Side-chain choices in a minibinder for a bacterial DUF370 protein

The edge of a beta strand poses a double chemical problem. Its backbone amides and carbonyls need hydrogen-bond partners once water is displaced, while the nonpolar side chains around it need a surface of matching shape. The site considered here, on a bacterial DUF370 domain-containing protein, presented such an edge, flanked by helices and loops.

The target sequence was: MADFTVVGPGGSISAGRVVAIGRWDSAPVRREVRRARVEGKLIDLTYGHACRWVFFMDTGHVVLGTQLGQDGTIYAVVQ

The starting minibinder, 67 residues long, was: SPVEEEIRRLLPPLSVFLKGYAAENGLDPATMTVKFEDGFLIVRLGADEIFYNAAYILREYKKYIAQ

Backbone model:
């Protein structure tokens, strides 16, 4: 069974497929978000809330989210 | 855990590999430092941090050395 972690209201991703996590306000991270958008690989799971976290998936998709799992800790994303 | 122990044992070559891996994604390897904490290989780039899934990077490293 794939492990899922919450990344925002009503949004979850497979924790085991996360390659990397970065903060939205990081310039290298924003560069990769722009690339993913151009390539049609951007998934926005913020649902109108401010983006705080960016998840890089092993498929090349980049996911925008507002939180790190249910309790807000980085542990919850990779476990 | 056995995976964590393996990562700690292999940290020097994993760090070199990860800097190359990050460079392929547009990050400058000359400014990087790497540490392992809480299941992440954490790359620092000045004030910025990227948290890499350490188990994932270990698997990629093993594919790399098997070529």
């Amino acid at each position: 069974m794939a492990d899922f972690t919450v990344v925002g209201p009503g949004g979850s991703i497979s924790a085991g497929r996360v390659v990397a996590i970065g903060r939205w306000d990081s310039a290298p991270v924003r560069r990769e978000v722009r690339r993913a958008r151009v390539e049609g690989k951007l998934i926005d799971l913020t649902y109108g809330h401010a983006c705080r976290w960016v998840f890089f998936m092993d498929t090349g998709h980049v996911v925008l989210g507002t939180q790190l799992g249910q309790d807000g800790t980085i542990y919850a994303v990779v476990q | 855990s056995p995976v964590e122990e393996e990562i700690r044992r292999l940290l020097p070559p994993l760090s070199v590999f990860l800097k190359g891996y990050a460079a392929e994604n547009g990050l400058d390897p000359a400014t990087m430092t790497v540490k392992f904490e809480d299941g992440f290989l954490i790359v620092r780039l000045g004030a910025d941090e990227i948290f890499y899934n350490a188990a994932y990077i270990l698997r990629e490293y093993k594919k790399y050395i098997a070529q």

All structures and outcomes here reflect a prediction model's view of the interface, and none was measured in a laboratory.

In the starting complex, the binder's third strand ran alongside the target's, with binder F51 and N53 making backbone hydrogen bonds to target I21 and V19, respectively. Each design was built on the incumbent, meaning the best sequence so far, and compared with it. Substitutions always refer to the binder.

The model said that F51L weakened the interface with the target. Besides pairing through its backbone, binder F51 had rested its ring against target I21 and I74. With leucine, the binder could not be placed with confidence, so there were no new contacts to inspect. Leucine is also hydrophobic, which suggested that the size or flat shape of the ring mattered.

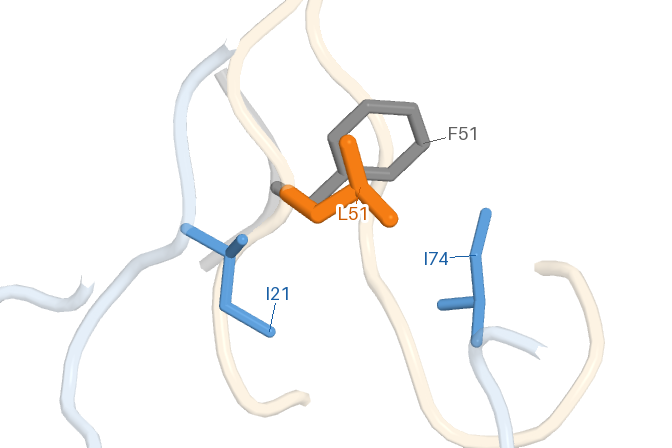
F51L is shown beside target I21 and I74, with the old side chain in gray, the new one in orange and the target's residues in blue. In every panel, a dashed line is a polar contact in that particular model; some don't hold up in repeat predictions, and the text doesn't count them.

Under D48N, predicted binding to the target was worse. Binder D48, on the third strand, had lain against target S26 and hydrogen-bonded to it, whereas the asparagine variant gave no reliable arrangement of the complex. Asparagine has nearly the shape of aspartate but lacks its charge, so the carboxylate may have been the better partner for the serine.

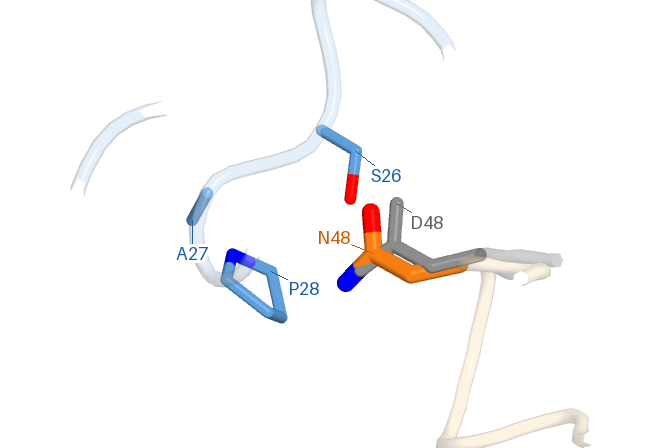
D48N is shown with target S26, A27 and P28.

The sequence containing N25M was predicted to bind the target far more tightly. Binder N25, in the first helix, had made no lasting contact with the target. Methionine lay against target E32, and a backbone hydrogen bond linked it to target R31. Its longer, flexible, nonpolar side chain probably let it settle against a target helix that the short amide had left unused. This design became the incumbent.

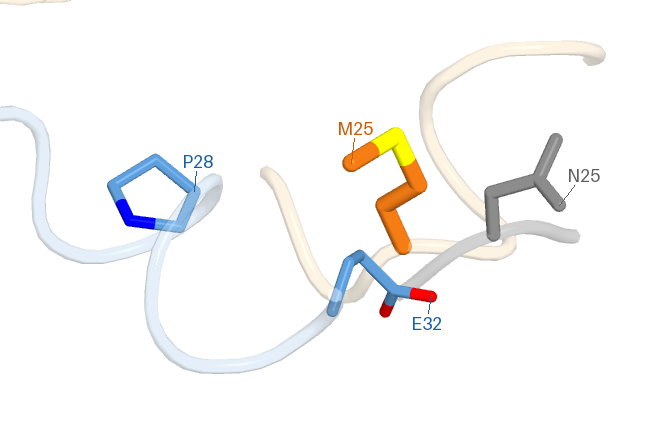
N25M is shown with target P28 and E32.

Against the target, Y52V made for a worse binder in the model. Binder Y52, on the third strand, had covered target A20, but valine only grazed target V19 and A20, and binder L27 also lost its contact with target P28. Valine generally suits a strand, yet alanine offers only a methyl group, and a large side chain was probably needed to reach it.

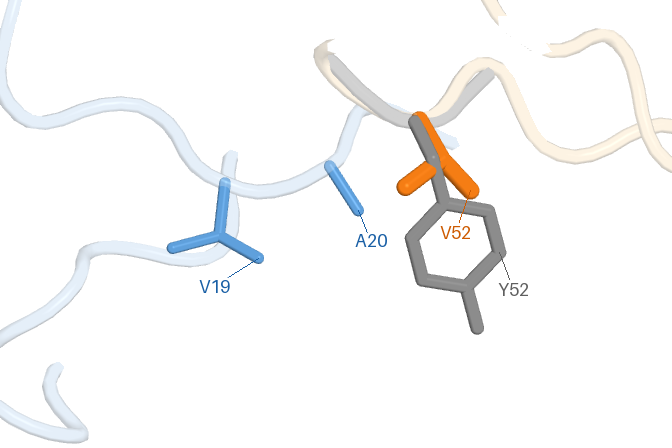
Y52V is shown with target V19 and A20.

Had F40K been adopted, the target would have been held far more weakly, according to the prediction. Binder F40 had projected from the second strand onto target I21, I74 and V78. With lysine, the model found no convincing way to dock the binder. The likely cost was that of replacing a broad nonpolar ring with a charged amine among side chains unable to solvate it.

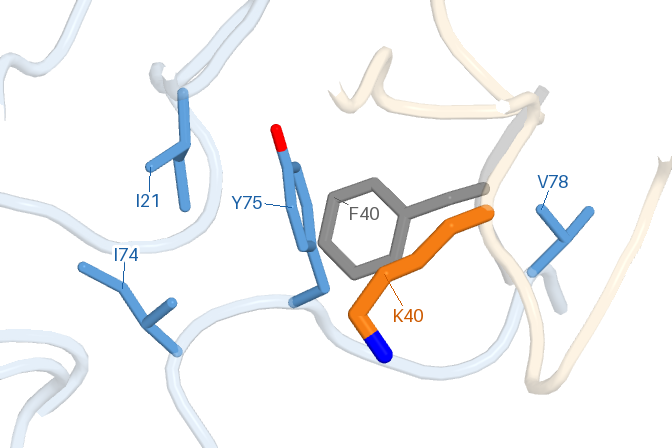
F40K is shown with target I21, I74, Y75 and V78.

According to the model, D38G/L45A strengthened the interface. Binder D38, in a loop, had touched target Y75, while the glycine made no persistent contact. Binder position 45, on the second strand, had none before or after. The contacts therefore did not explain the gain. Glycine may have eased the turn, or alanine may have adjusted the binder's own packing, but neither was tested alone. Both substitutions joined N25M in the incumbent.

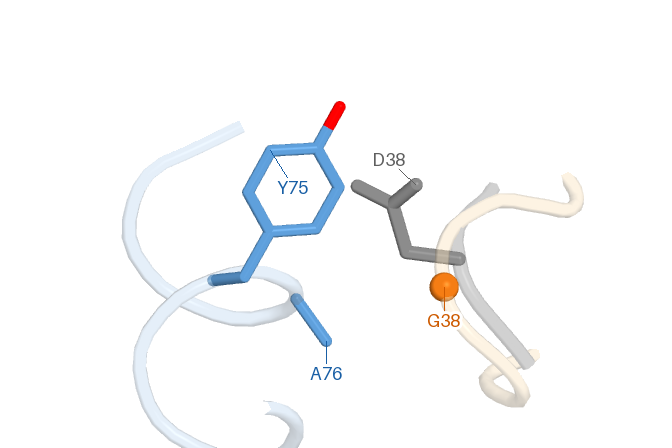
D38G is shown with target Y75 and A76.

Under E37I/F40W, computed binding was essentially unaffected. Binder E37, on the first strand, had lacked a stable partner, and isoleucine there reached target V77. Binder F40 touched only target I21 in this incumbent, and tryptophan added target I74. Binder I42 also met target V77, and binder F51 met target V78. A larger aromatic ring was thus tolerated in this pairing, but the extra nonpolar contact brought no clear benefit, and the incumbent stayed.

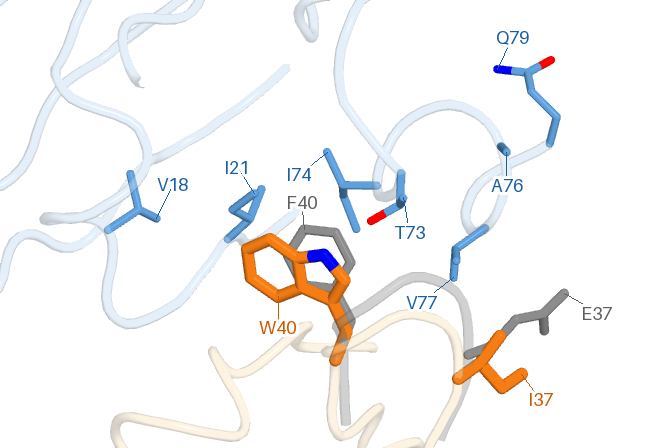
E37I/F40W is shown with target V18, I21, T73, I74, A76, V77 and Q79.

The sequence containing E49F/F51I bound the target more loosely in the model. Binder E49 had only brushed target I21, G22 and R23, whereas phenylalanine lay against target R23, W53 and V78. Binder I51 kept the backbone bond and packing with target I21 and added target V78. The binder also shifted, bringing its I42 onto target V77 and its R44 into a hydrogen bond with the backbone of target V78, while its F40 left target I21. The new contacts apparently did not repay the disturbance, although the blame could not be assigned to either substitution.

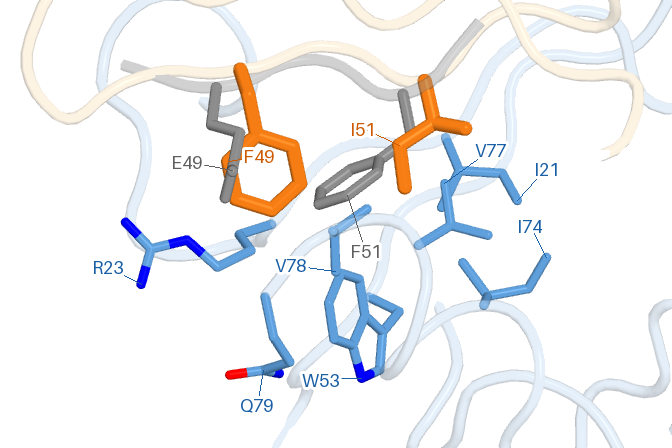
E49F/F51I is shown with target I21, R23, W53, I74, V77, V78 and Q79.

Against the target, F51I/N53L made for a far worse predicted binder. The backbone pairing with target I21 and V19 survived, but binder I51 leaned on target I74 in place of I21, and binder F40 lost target I21 as well. Binder N53 had hydrogen-bonded to the backbone of target V18. Leucine touched target V19 and V78 but had no polar group to supply that bond. Both the missing bond and the uncovering of target I21 plausibly contributed.

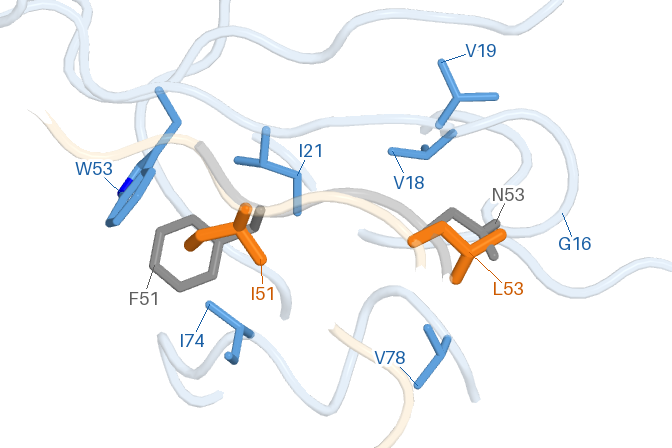
F51I/N53L is shown with target G16, V18, V19, I21, W53, I74 and V78.

With L18V in place, the target was expected to be held more tightly. Binder position 18, in the first helix, made no sustained contact with the target as either leucine or valine, so the contacts there offered no explanation. The smaller side chain may have altered how the helix sat within the binder. L18V was carried forward in the new incumbent.

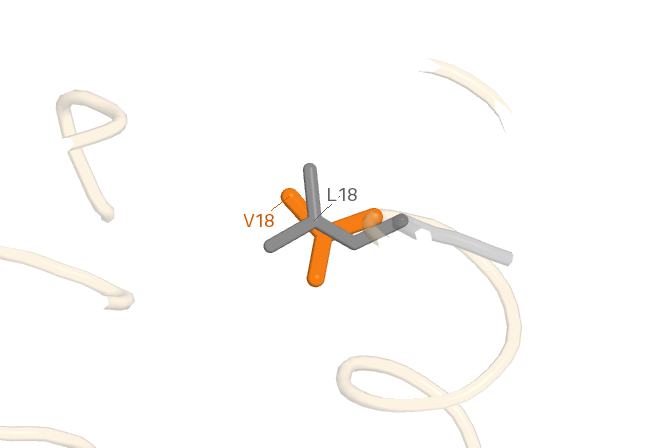
L18V is shown with no target residue near enough to be drawn.

The model indicated that D48L/Y52A greatly weakened the interface. Binder D48 had hydrogen-bonded to target S26 and rested on target P28, and binder Y52 had covered target A20. The variant yielded no trustworthy placement. A leucine side chain cannot form a hydrogen bond, and alanine has little reach, so the result agreed with the earlier losses at these positions without revealing the share of each.

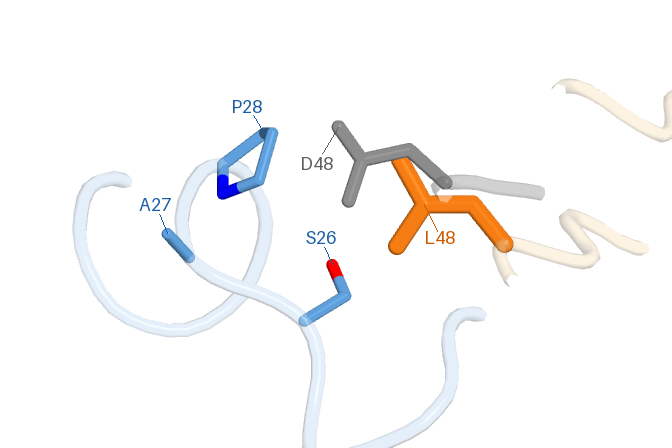
D48L is shown with target S26, A27 and P28.

Under G38N/I42K, modelled binding was worse. Binder G38 had made a backbone hydrogen bond to target Q79, while asparagine instead touched target Y75 and paired its backbone with that of target A76. Binder I42 had skimmed target Y75, and lysine found no regular partner. Elsewhere, binder V3 gained target V78 and Q79, binder F40 exchanged target V78 for A76, and binder E37 lost the hydrogen bond and packing that it had with target Y75 in this incumbent. The rearrangement seemed a poor trade, whichever substitution drove it.

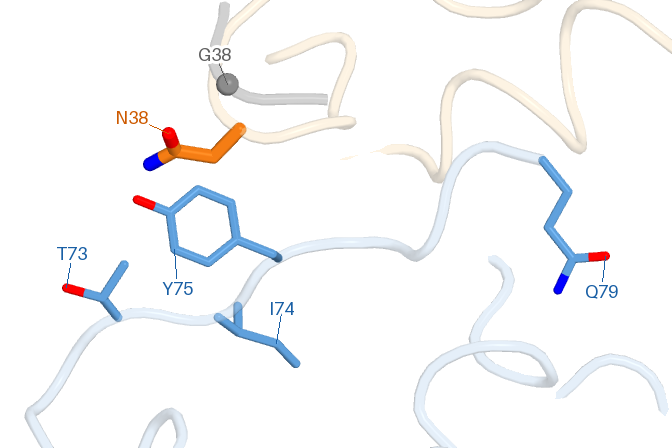
G38N is shown with target T73, I74, Y75 and Q79.

The sequence containing R44K was computed to bind with about the same tightness. Neither arginine nor lysine at this position on the binder's second strand engaged the target consistently. The exchange preserved a long, positively charged side chain, which presumably explained why so little changed. The incumbent kept its arginine.

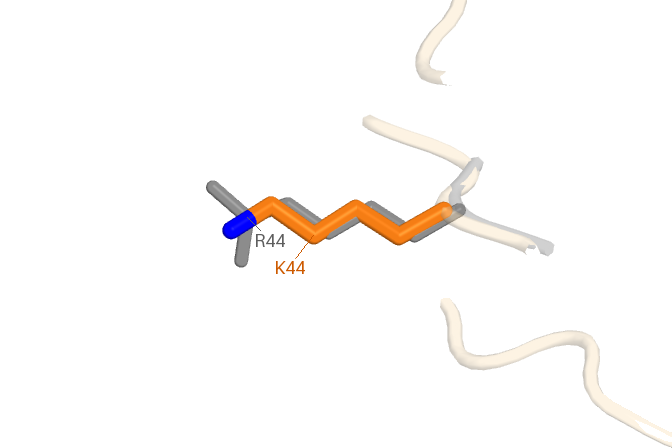
R44K is shown with no target residue close enough to appear.

Against the target, F51V made for a much worse binder in the prediction. Valine retained the backbone bond to target I21 and the contact with target I74, but it did not pack against I21 as phenylalanine had. Binder F40 also came away from target I21. Strand pairing alone was apparently insufficient, and the ring at binder position 51 may have helped to seat its aromatic neighbor.

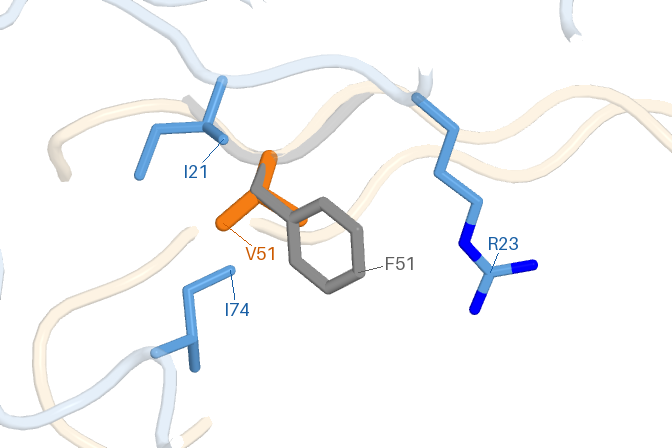
F51V is shown with target I21, R23 and I74.

Had L27D been adopted, the predicted hold on the target would have been far weaker. Binder L27, in a loop, had sat against target P28, which aspartate scarcely reached. Binder M25 picked up contact with that proline, but binder E37 lost its hydrogen bond and packing with target Y75. The proline ring presents a hydrocarbon face, which probably suited leucine much better than a short, strongly hydrated carboxylate.

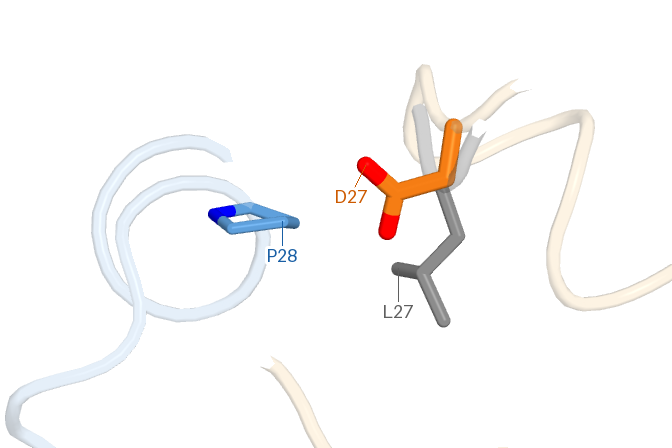
L27D is shown with target P28.

In the model's view, N53Y sharply weakened the interface. Tyrosine kept the backbone pairing with target V19 and lay against target V18, but it gave up the asparagine's hydrogen bond to the V18 backbone and its packing with target V19 and V78. Binder E37 also lost target Y75, and binder F40 lost target V78. As the earlier design with leucine here had hinted, this position seemed to need a compact amide able to bond to the target's main chain.

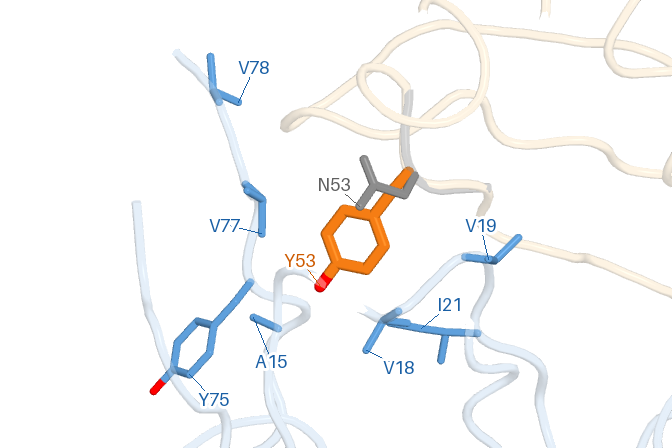
N53Y is shown with target A15, V18, V19, I21, Y75, V77 and V78.

Under Y52W, predicted binding stayed about the same. Tryptophan covered target A20 just as tyrosine had. Set beside the loss with valine, this suggested that a broad aromatic surface mattered more than the tyrosine hydroxyl. The incumbent retained tyrosine.

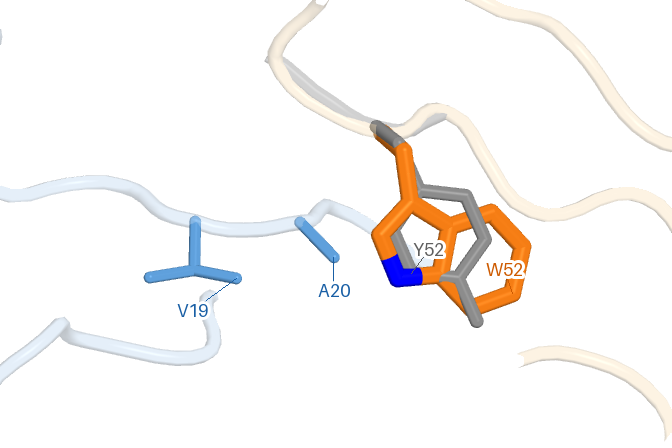
Y52W is shown with target V19 and A20.

The sequence containing F51E was predicted to bind far more loosely. Glutamate kept the backbone bond to target I21 but lost the ring's packing against target I21 and I74, and binder E37 and F40 both parted from target Y75. A carboxylate beside these isoleucines probably paid a desolvation cost while leaving their nonpolar surface uncovered.

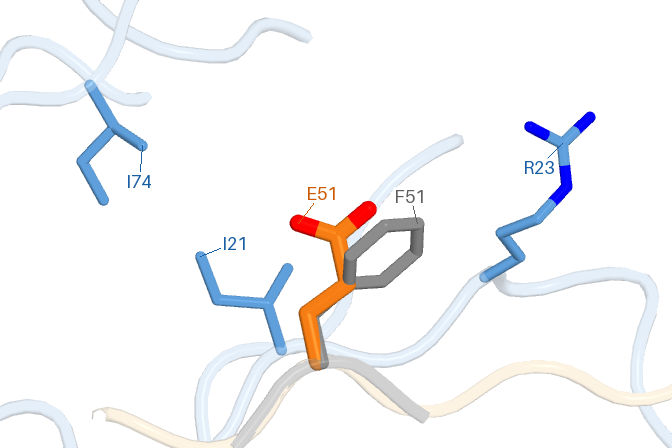
F51E is shown with target I21, R23 and I74.

The best design overall carried L18V/N25M/D38G/L45A. It ranked far above the starting sequence, and its interface was predicted with confidence.

Its sequence was: SPVEEEIRRLLPPLSVFVKGYAAEMGLDPATMTVKFEGGFLIVRAGADEIFYNAAYILREYKKYIAQ

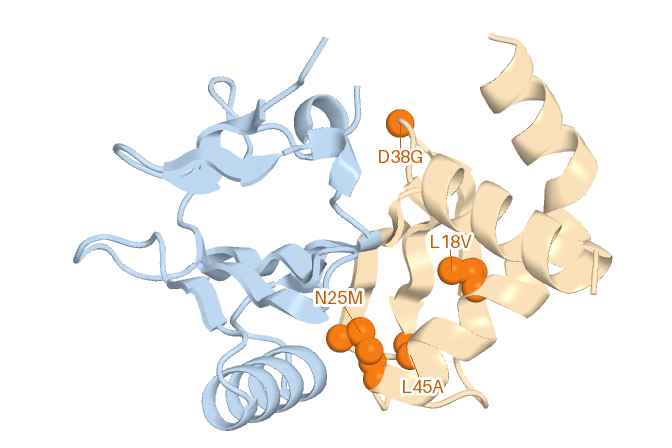
The whole final complex is shown with the target in pale blue, the binder in pale orange and the side chains that differ from the start as orange spheres.

Taken together, the predictions favored a binder that paired a strand with target V19 and I21 and covered the surrounding nonpolar surface with aromatic rings. Phenylalanine was preferred at binder position 51, against target I21 and I74. Binder F40 spanned target I21, I74, Y75 and V78, and binder Y52 covered target A20. Tryptophan was tolerated at binder position 52 and, alongside E37I, at position 40. The polar positions favored short side chains, with binder D48 bonding to target S26 and binder N53 to the backbone of target V18.

Around that core, the predictions favored nonpolar side chains toward the target's helix, with binder L27 on target P28 and binder M25 on target E32 and the nearby strand residue F56. They also favored valine at binder position 18 and the combination of binder G38 and A45, for reasons the contacts left open. In the final model, binder E37 bonded to target Y75, binder E49 formed a salt bridge with target R23, and binder Y56 touched target V19, although none of these was varied alone. The changes to avoid, as far as the predictions went, were charged side chains at binder positions 27, 40 and 51, aliphatic replacements for the rings at 51 and 52, and removal of the carboxylate at 48 or the amide at 53.